The target is a bacterial anthranilate phosphoribosyltransferase, an enzyme of tryptophan biosynthesis. The site is a largely nonpolar helical surface with charged edges and neighbouring loops.

Target sequence: MYKEQSLSRFGAYIQNLMNGKDLTQTESRNLFGEILQNKQPEIHQGAFLAALSAKGETVDEIAGAWQAIRSFDTQTVDMSQAFPLVENSGTGMDSLKTFNISSAAAIVAASGGARIARHASRALTSQCGAVDILESLGVDMNCSAETVVHSVQSVGIGLFNGMSEKIHPNALFRILKHMRFGSTLNISASLAGPCLPTHGLRGVYSDKIIPKVTHVMQSIGYQKGMVVHGFDSKKEKGMDELSILGESIISEFDNKSQAQTYTICPEDLGLKRSSYQDIAAYGNVKDEAIRFLKVISGKGHEACIDITCLNAGAILYLIADCDNIQKGVEKARQLIDSQKAIQTLVHWVKTQTEDGHDGVKMLLNVSESAGLRKFMDDLF

Starting design, a 68-residue helical minibinder: SREFVDLFERLVKNLSEERKEEVRDAFAFAALSYFEDRGNSEAYDELEDLYEAGDWDGFKETFLRKAS

Here is the predicted structure of the unmutated complex.
Amino acid sequence: MYKEQSLSRFGAYIQNLMNGKDLTQTESRNLFGEILQNKQPEIHQGAFLAALSAKGETVDEIAGAWQAIRSFDTQTVDMSQAFPLVENSGTGMDSLKTFNISSAAAIVAASGGARIARHASRALTSQCGAVDILESLGVDMNCSAETVVHSVQSVGIGLFNGMSEKIHPNALFRILKHMRFGSTLNISASLAGPCLPTHGLRGVYSDKIIPKVTHVMQSIGYQKGMVVHGFDSKKEKGMDELSILGESIISEFDNKSQAQTYTICPEDLGLKRSSYQDIAAYGNVKDEAIRFLKVISGKGHEACIDITCLNAGAILYLIADCDNIQKGVEKARQLIDSQKAIQTLVHWVKTQTEDGHDGVKMLLNVSESAGLRKFMDDLF
Amino acid sequence: SREFVDLFERLVKNLSEERKEEVRDAFAFAALSYFEDRGNSEAYDELEDLYEAGDWDGFKETFLRKAS
Repeated sequence: MYKEQSLSRFGAYIQNLMNGKDLTQTESRNLFGEILQNKQPEIHQGAFLAALSAKGETVDEIAGAWQAIRSFDTQTVDMSQAFPLVENSGTGMDSLKTFNISSAAAIVAASGGARIARHASRALTSQCGAVDILESLGVDMNCSAETVVHSVQSVGIGLFNGMSEKIHPNALFRILKHMRFGSTLNISASLAGPCLPTHGLRGVYSDKIIPKVTHVMQSIGYQKGMVVHGFDSKKEKGMDELSILGESIISEFDNKSQAQTYTICPEDLGLKRSSYQDIAAYGNVKDEAIRFLKVISGKGHEACIDITCLNAGAILYLIADCDNIQKGVEKARQLIDSQKAIQTLVHWVKTQTEDGHDGVKMLLNVSESAGLRKFMDDLF
Repeated sequence: SREFVDLFERLVKNLSEERKEEVRDAFAFAALSYFEDRGNSEAYDELEDLYEAGDWDGFKETFLRKAS
């Protein structure tokens, strides 16, 4: 039966990986394609992933896995009319757990004219993910990819739910539901959204993987990018965001040119250092949604607003709206203070929606809990 | 099943703790999927508890016992 020839061929690749032999990008795409299509026994799929992780993943292997996910388990869309198109997701898995800085930053940057198409997931731990927070605020996380595209075009922001069968029909979730730590598949999956962004602000859980992620983003077609890791005050722990607790390291690239690596400190940008406790994750969706709404409204804790402005400012710099990150931070604060950011959230809730979804009611319920109902009523 | 566990042991022997965690996740994916696809909820639940507890020796031993 042809299954035995397939098993022997696949087993030979596993053995090559165990012997330290790298896959070509094409080999990686084909083998991950077999895994995603569930065309190999579970034991062989696990052995492949284990051997690849133990060997250490190359740029070509990660890019090949990315191609496989997009080819075999992603509802793709053409967003070329919306270029420059930004994506600002991180790897997760960082040692400092914070509120959802990147989602807040995306809304602020979109209110400043950025076009942002995000690809994110629900939390797989006790912490709240981007999908969980934005769903509680009224963004429809079960809508079609076409509705998300419309939202990007008319509001400047949309979010593709990475755990939705409408986005990833079932193969990716089948594998990731059993995994706690990063792998080639997690890195590739976070980058494998429905669209092809031209610009990326990519947070990573460790400064040690910055060069690899930079090269992967260049390999899969990003025109411009910033790969970032933010440190705490003692440079002992970090986040997959730009930090106001300590310095951040940035790898910035333009097309295929050699990336430039540098550090920034909050003081260089007119921001003061804050304590981790001011931005630490709460661990429940309700309280995080309340905090999120307050931050976007300019009524939250100053540390949360500052780190949101830092990360939004980086996006505004990245798309060449601002000449440097500091001017981006200043513009991000103006977008919050002038209510453009909160108006963008309201417009997003009204636009990324399908029949049977009452996002306005959900947003107003959180507004009531936040003590902001009257403020929010004036925005409708 | 013994061959799979032997592969796992070989792969983690000289790895950093971070890299061991990644390899362990791939092993757990395979073992949990194996029993889930066969409808063996008892084995699945026992392995899931050991995985969440970080008891990798217990996980390996239980997998070998249940898969034999």

All structures and binding outcomes here are computed, not measured. Each variant is built on, and compared with, the best design so far, called the template.

## Position 4

Q: Binder Phe4, in helix 1, rests on target Ile43 and Ala47. What happens to binding with F4Y?

A: Predicted binding deteriorates. Tyr4 keeps those contacts and adds Gly46, but binder Glu21 and Asp25 lose their packing on target Phe181, as does Arg19 on target Ala54. The hydroxyl may suit this nonpolar patch poorly, nudging the binder aside.

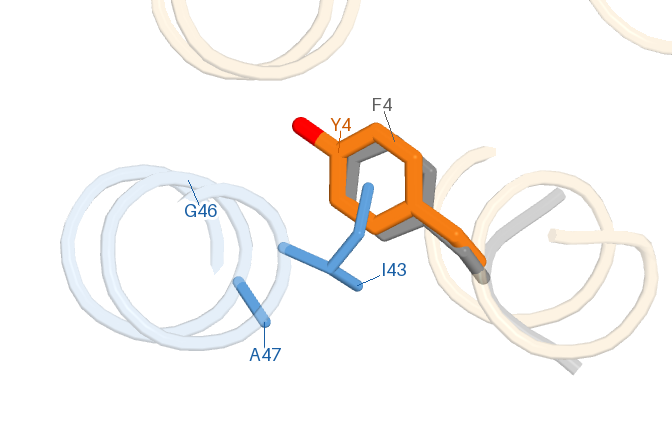
F4Y beside target Ile43, Gly46 and Ala47, with the old side chain gray, the new one orange and target residues blue. The close-ups each come from a single predicted structure, whose polar contacts are dashed; a bond that most other predictions lack is treated as absent in the text.

## Positions 25 and 29

Q: In binder helix 2, Asp25 hydrogen-bonds to the backbone of target Arg180 and Phe181, while Phe29 lies against Gln45, Gly46, Leu49, Ile175 and His178. Is D25A+F29V a weaker or stronger partner?

A: Weaker, the prediction suggests, with no reliable placement on the target. Alanine lacks aspartate's hydrogen-bonding group and valine fills less space than phenylalanine; either could be responsible.

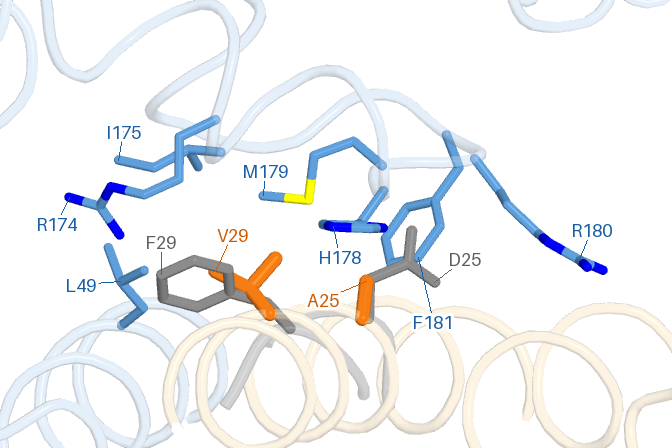
D25A+F29V with target Leu49, Ile175, His178, Arg180 and Phe181.

## Positions 18 and 30

Q: Also in helix 2, binder Glu18 grazes target Tyr205, and Ala30 sits against Ile43. Does E18M+A30L undermine what the template does well?

A: Yes, predicted binding falls sharply, and the docking is uncertain. Leucine may be too bulky for alanine's spot, though E18M could contribute.

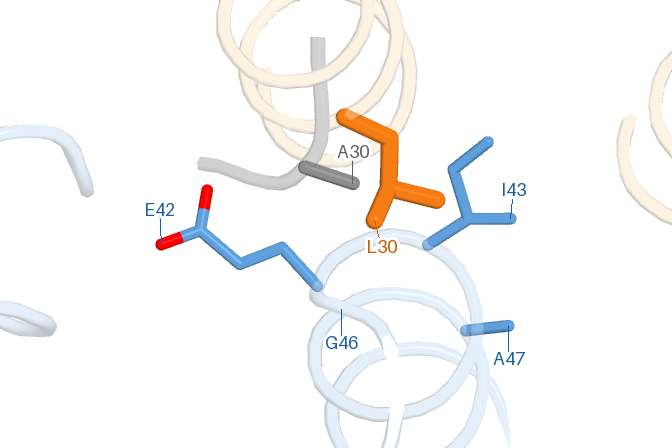
A30L near target Glu42, Ile43, Gly46 and Ala47.

## Positions 7 and 11

Q: In helix 1, binder Leu7 touches target Met18 and Ala47, and Leu11 covers Ala50, Ala51 and Ala54. How would L7K+L11F change engagement?

A: Modelled engagement weakens greatly, leaving no dependable arrangement. Lysine brings charge to a greasy surface and phenylalanine may crowd the alanines, but their effects can't be separated.

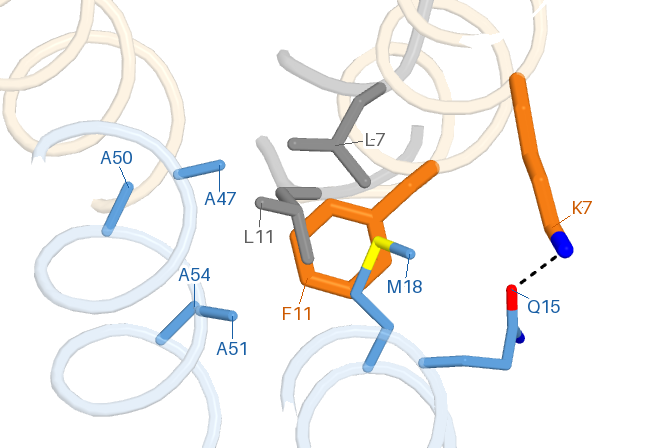
L7K+L11F with target Met18, Ala47, Ala50, Ala51 and Ala54.

## Position 19

Q: Binder Arg19, early in helix 2, lies along target Ser53 and Ala54 and hydrogen-bonds to their backbone. Is R19Y likely to strengthen binding?

A: No, it is predicted to weaken it greatly, with no convincing complex. A stiff tyrosine ring probably cannot reproduce arginine's flexible reach to the backbone carbonyls at this helix end.

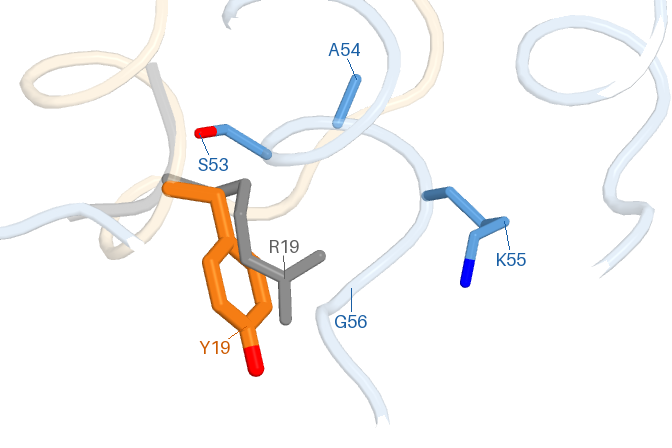
R19Y, laid onto the template's pose, beside target Ser53, Ala54, Lys55 and Gly56.

## Positions 23 and 51

Q: Binder Val23, in helix 2, meets target Ala50, Ser53 and Ala54. Tyr51, in helix 3, hydrogen-bonds to target Arg180 and the His178 backbone. Is V23L+Y51F a poorer binder than the template?

A: Yes, far poorer in the prediction, and its position is unresolved. Leucine may overfill a snug space, and phenylalanine lacks the hydrogen-bonding hydroxyl. Either could explain it.

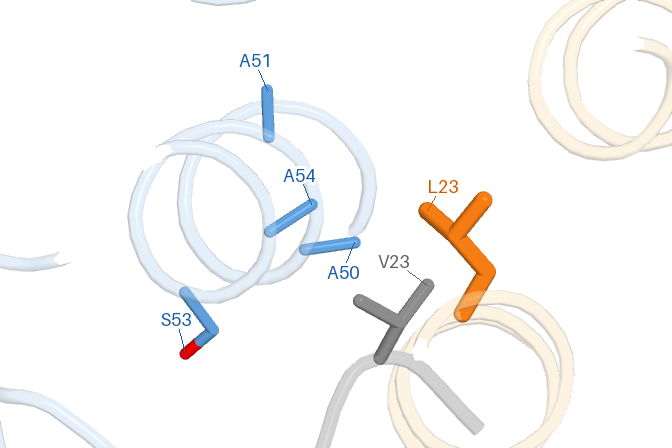
V23L against target Ala50, Ala51, Ser53 and Ala54.

## Position 26

Q: Binder Ala26, midway along helix 2, nestles against target Leu49 and Ala50. What happens to binding with A26G?

A: Computed binding deteriorates badly, and no trustworthy fit emerges. Losing the methyl group probably leaves a gap, and glycine may also loosen the helix.

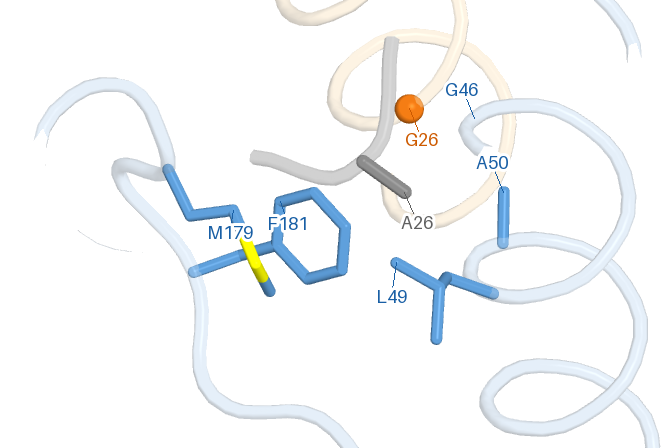
A26G near target Gly46, Leu49, Ala50, Met179 and Phe181.

## Position 29

Q: Binder Phe29 bridges the target helices carrying Leu49 and Ile175. Is F29H a weaker or stronger partner?

A: Much weaker, the modelling indicates, with its placement in doubt. Histidine is smaller and more polar. Together with the valine variant, this suggests a need for a large hydrophobic side chain.

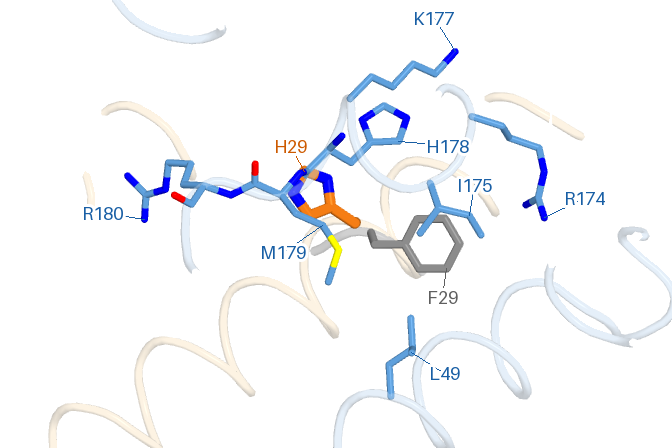
F29H, overlaid on the template's pose, with target Leu49, Ile175, His178 and Met179.

## Positions 11 and 38

Q: Binder Leu11 covers the target's alanine patch, and Arg38, in helix 2, forms a salt bridge with target Glu42. Does L11Q+R38E undermine the template's strengths?

A: Yes, severely, according to a prediction that settles on no clear binding mode. Glutamine puts a polar group on a nonpolar surface, while glutamate would repel Glu42. Both are plausible causes.

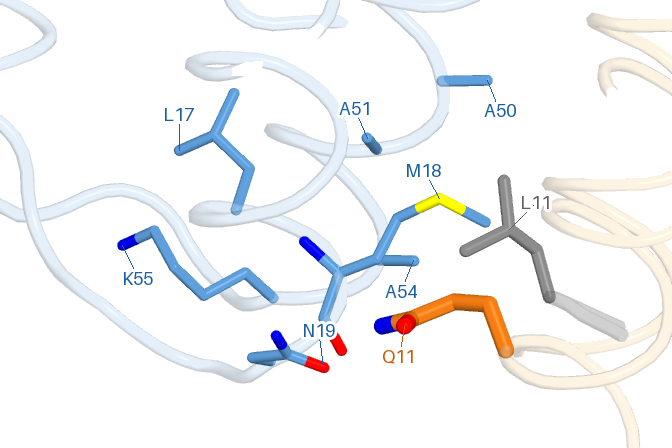
L11Q near target Met18, Ala50, Ala51 and Ala54.

## Position 1

Q: Binder Ser1, at the free N-terminus, makes no lasting target contact. How would S1M change engagement?

A: It strengthens predicted engagement, and this variant becomes the template. Met1 reaches target Ile43, although binder Val23 loses touch with target Ala50. Methionine probably extends the hydrophobic cover that binder Phe4, Ala30, Tyr34 and Phe63 give Ile43.

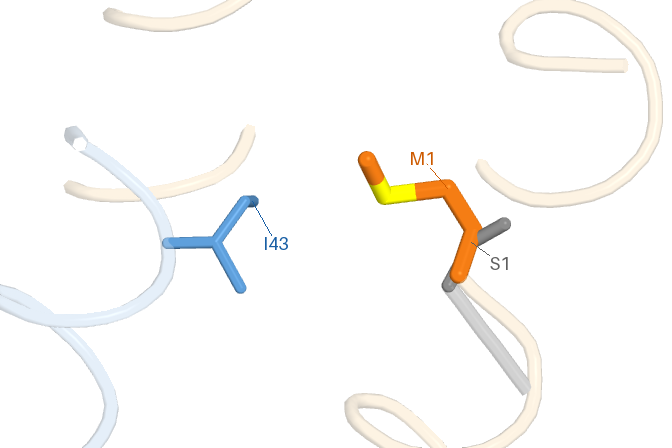
S1M beside target Ile43.

## Positions 1 and 22

Q: Binder Met1 now touches target Ile43. Glu22, in helix 2, rests on target Gly182, near the like-charged Glu57. Is M1S+E22R likely to strengthen binding?

A: No, predicted binding weakens, so Met1 and Glu22 stay. Ser1 gives up Ile43, Arg22 keeps Gly182 without pairing with Glu57, and binder Tyr51 loses its hydrogen bond to target His178. Losing methionine could be explanation enough, leaving arginine's effect unclear.

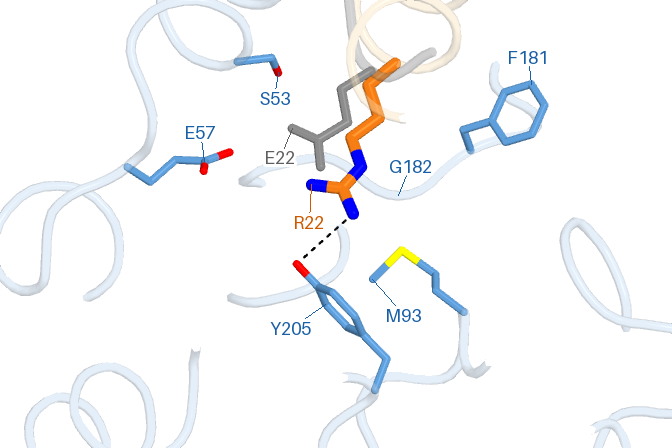
E22R with target Ser53, Glu57, Phe181 and Gly182.

## Positions 37 and 48

Q: Binder Asp37, late in helix 2, presses against target Glu42, another negative charge. Glu48, in helix 3, has no persistent target contact. Is D37S+E48L a poorer binder than the template?

A: No, it is predicted to bind better and becomes the template. Ser37 hydrogen-bonds to Glu42, while Leu48 also makes no steady contact. Trading repulsion for a hydrogen bond is the likelier reason, but leucine could help indirectly by favoring the helix.

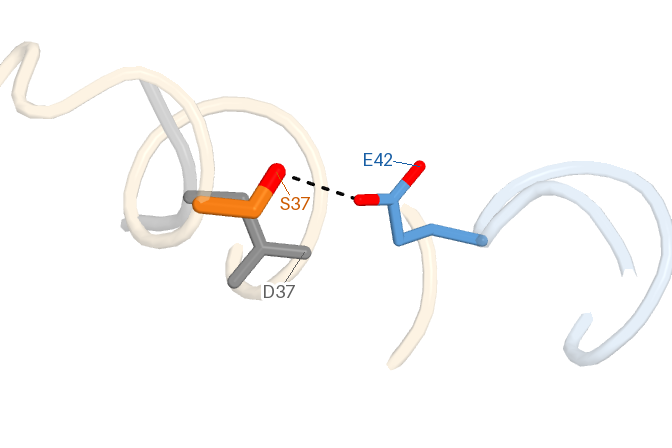
D37S beside target Glu42.

## Positions 22 and 51

Q: In this template, binder Glu22 hydrogen-bonds to target Ser53 but remains near Glu57. Tyr51 packs against and hydrogen-bonds to target His178 and Arg180. What happens to binding with E22Q+Y51Q?

A: Predicted binding improves, and both changes are kept. Gln22 hydrogen-bonds to the Gly182 backbone instead of Ser53. Gln51 retains the His178 backbone bond, which phenylalanine's side chain could not make, and still leans on Arg180. Binder Arg19 gains a salt bridge with target Glu57, and Glu18 settles against target Tyr205. Relieving repulsion near Glu57 may help, though neither change is tested alone.

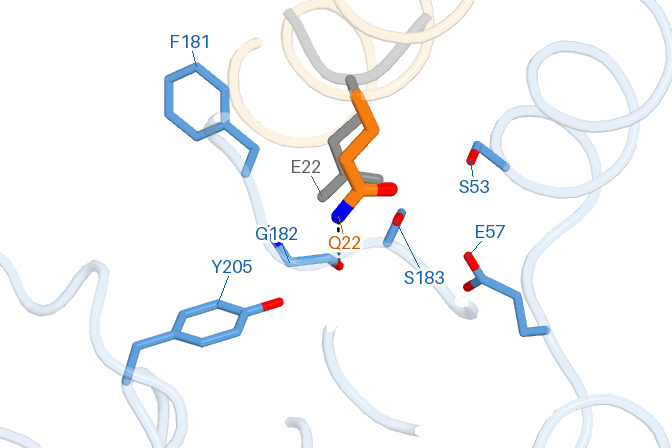
E22Q with target Ser53, Glu57, Gly182 and Tyr205.

## What this target wants

The best design carries S1M+E22Q+D37S+E48L+Y51Q. It is predicted to bind far better than the starting design, with a confidently modelled interface.

Final sequence: MREFVDLFERLVKNLSEERKEQVRDAFAFAALSYFESRGNSEAYDELLDLQEAGDWDGFKETFLRKAS

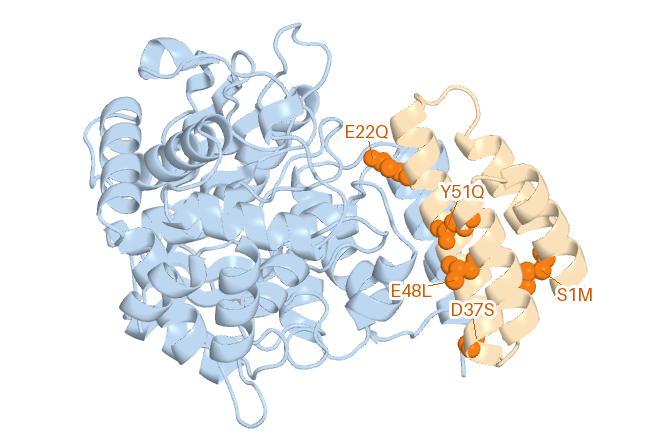
The final complex, target pale blue and binder pale orange, with side chains that differ from the start as orange spheres.

The predictions favor a closely fitted hydrophobic center: binder Phe29 between target Leu49 and Ile175, Ala26 against Leu49 and Ala50, and Met1 and Phe4 on Ile43. Binder Leu7, Leu11, Val23 and Ala30 also look worth keeping, though they were only changed in pairs.

Around that center, they favor polar side chains matched to the target. Binder Arg19 reaches target Ser53 and Glu57, Asp25 holds the backbone of Arg180 and Phe181, and Arg38 pairs with Glu42. Neutral hydrogen-bonders appear to suit binder positions 22, 37 and 51.

The predictions argue against glycine at 26, tyrosine at 4 or 19, and smaller or more polar residues at 29. More tentatively, they discourage extra bulk against the target's alanines and negative charge facing its Glu42 or Glu57.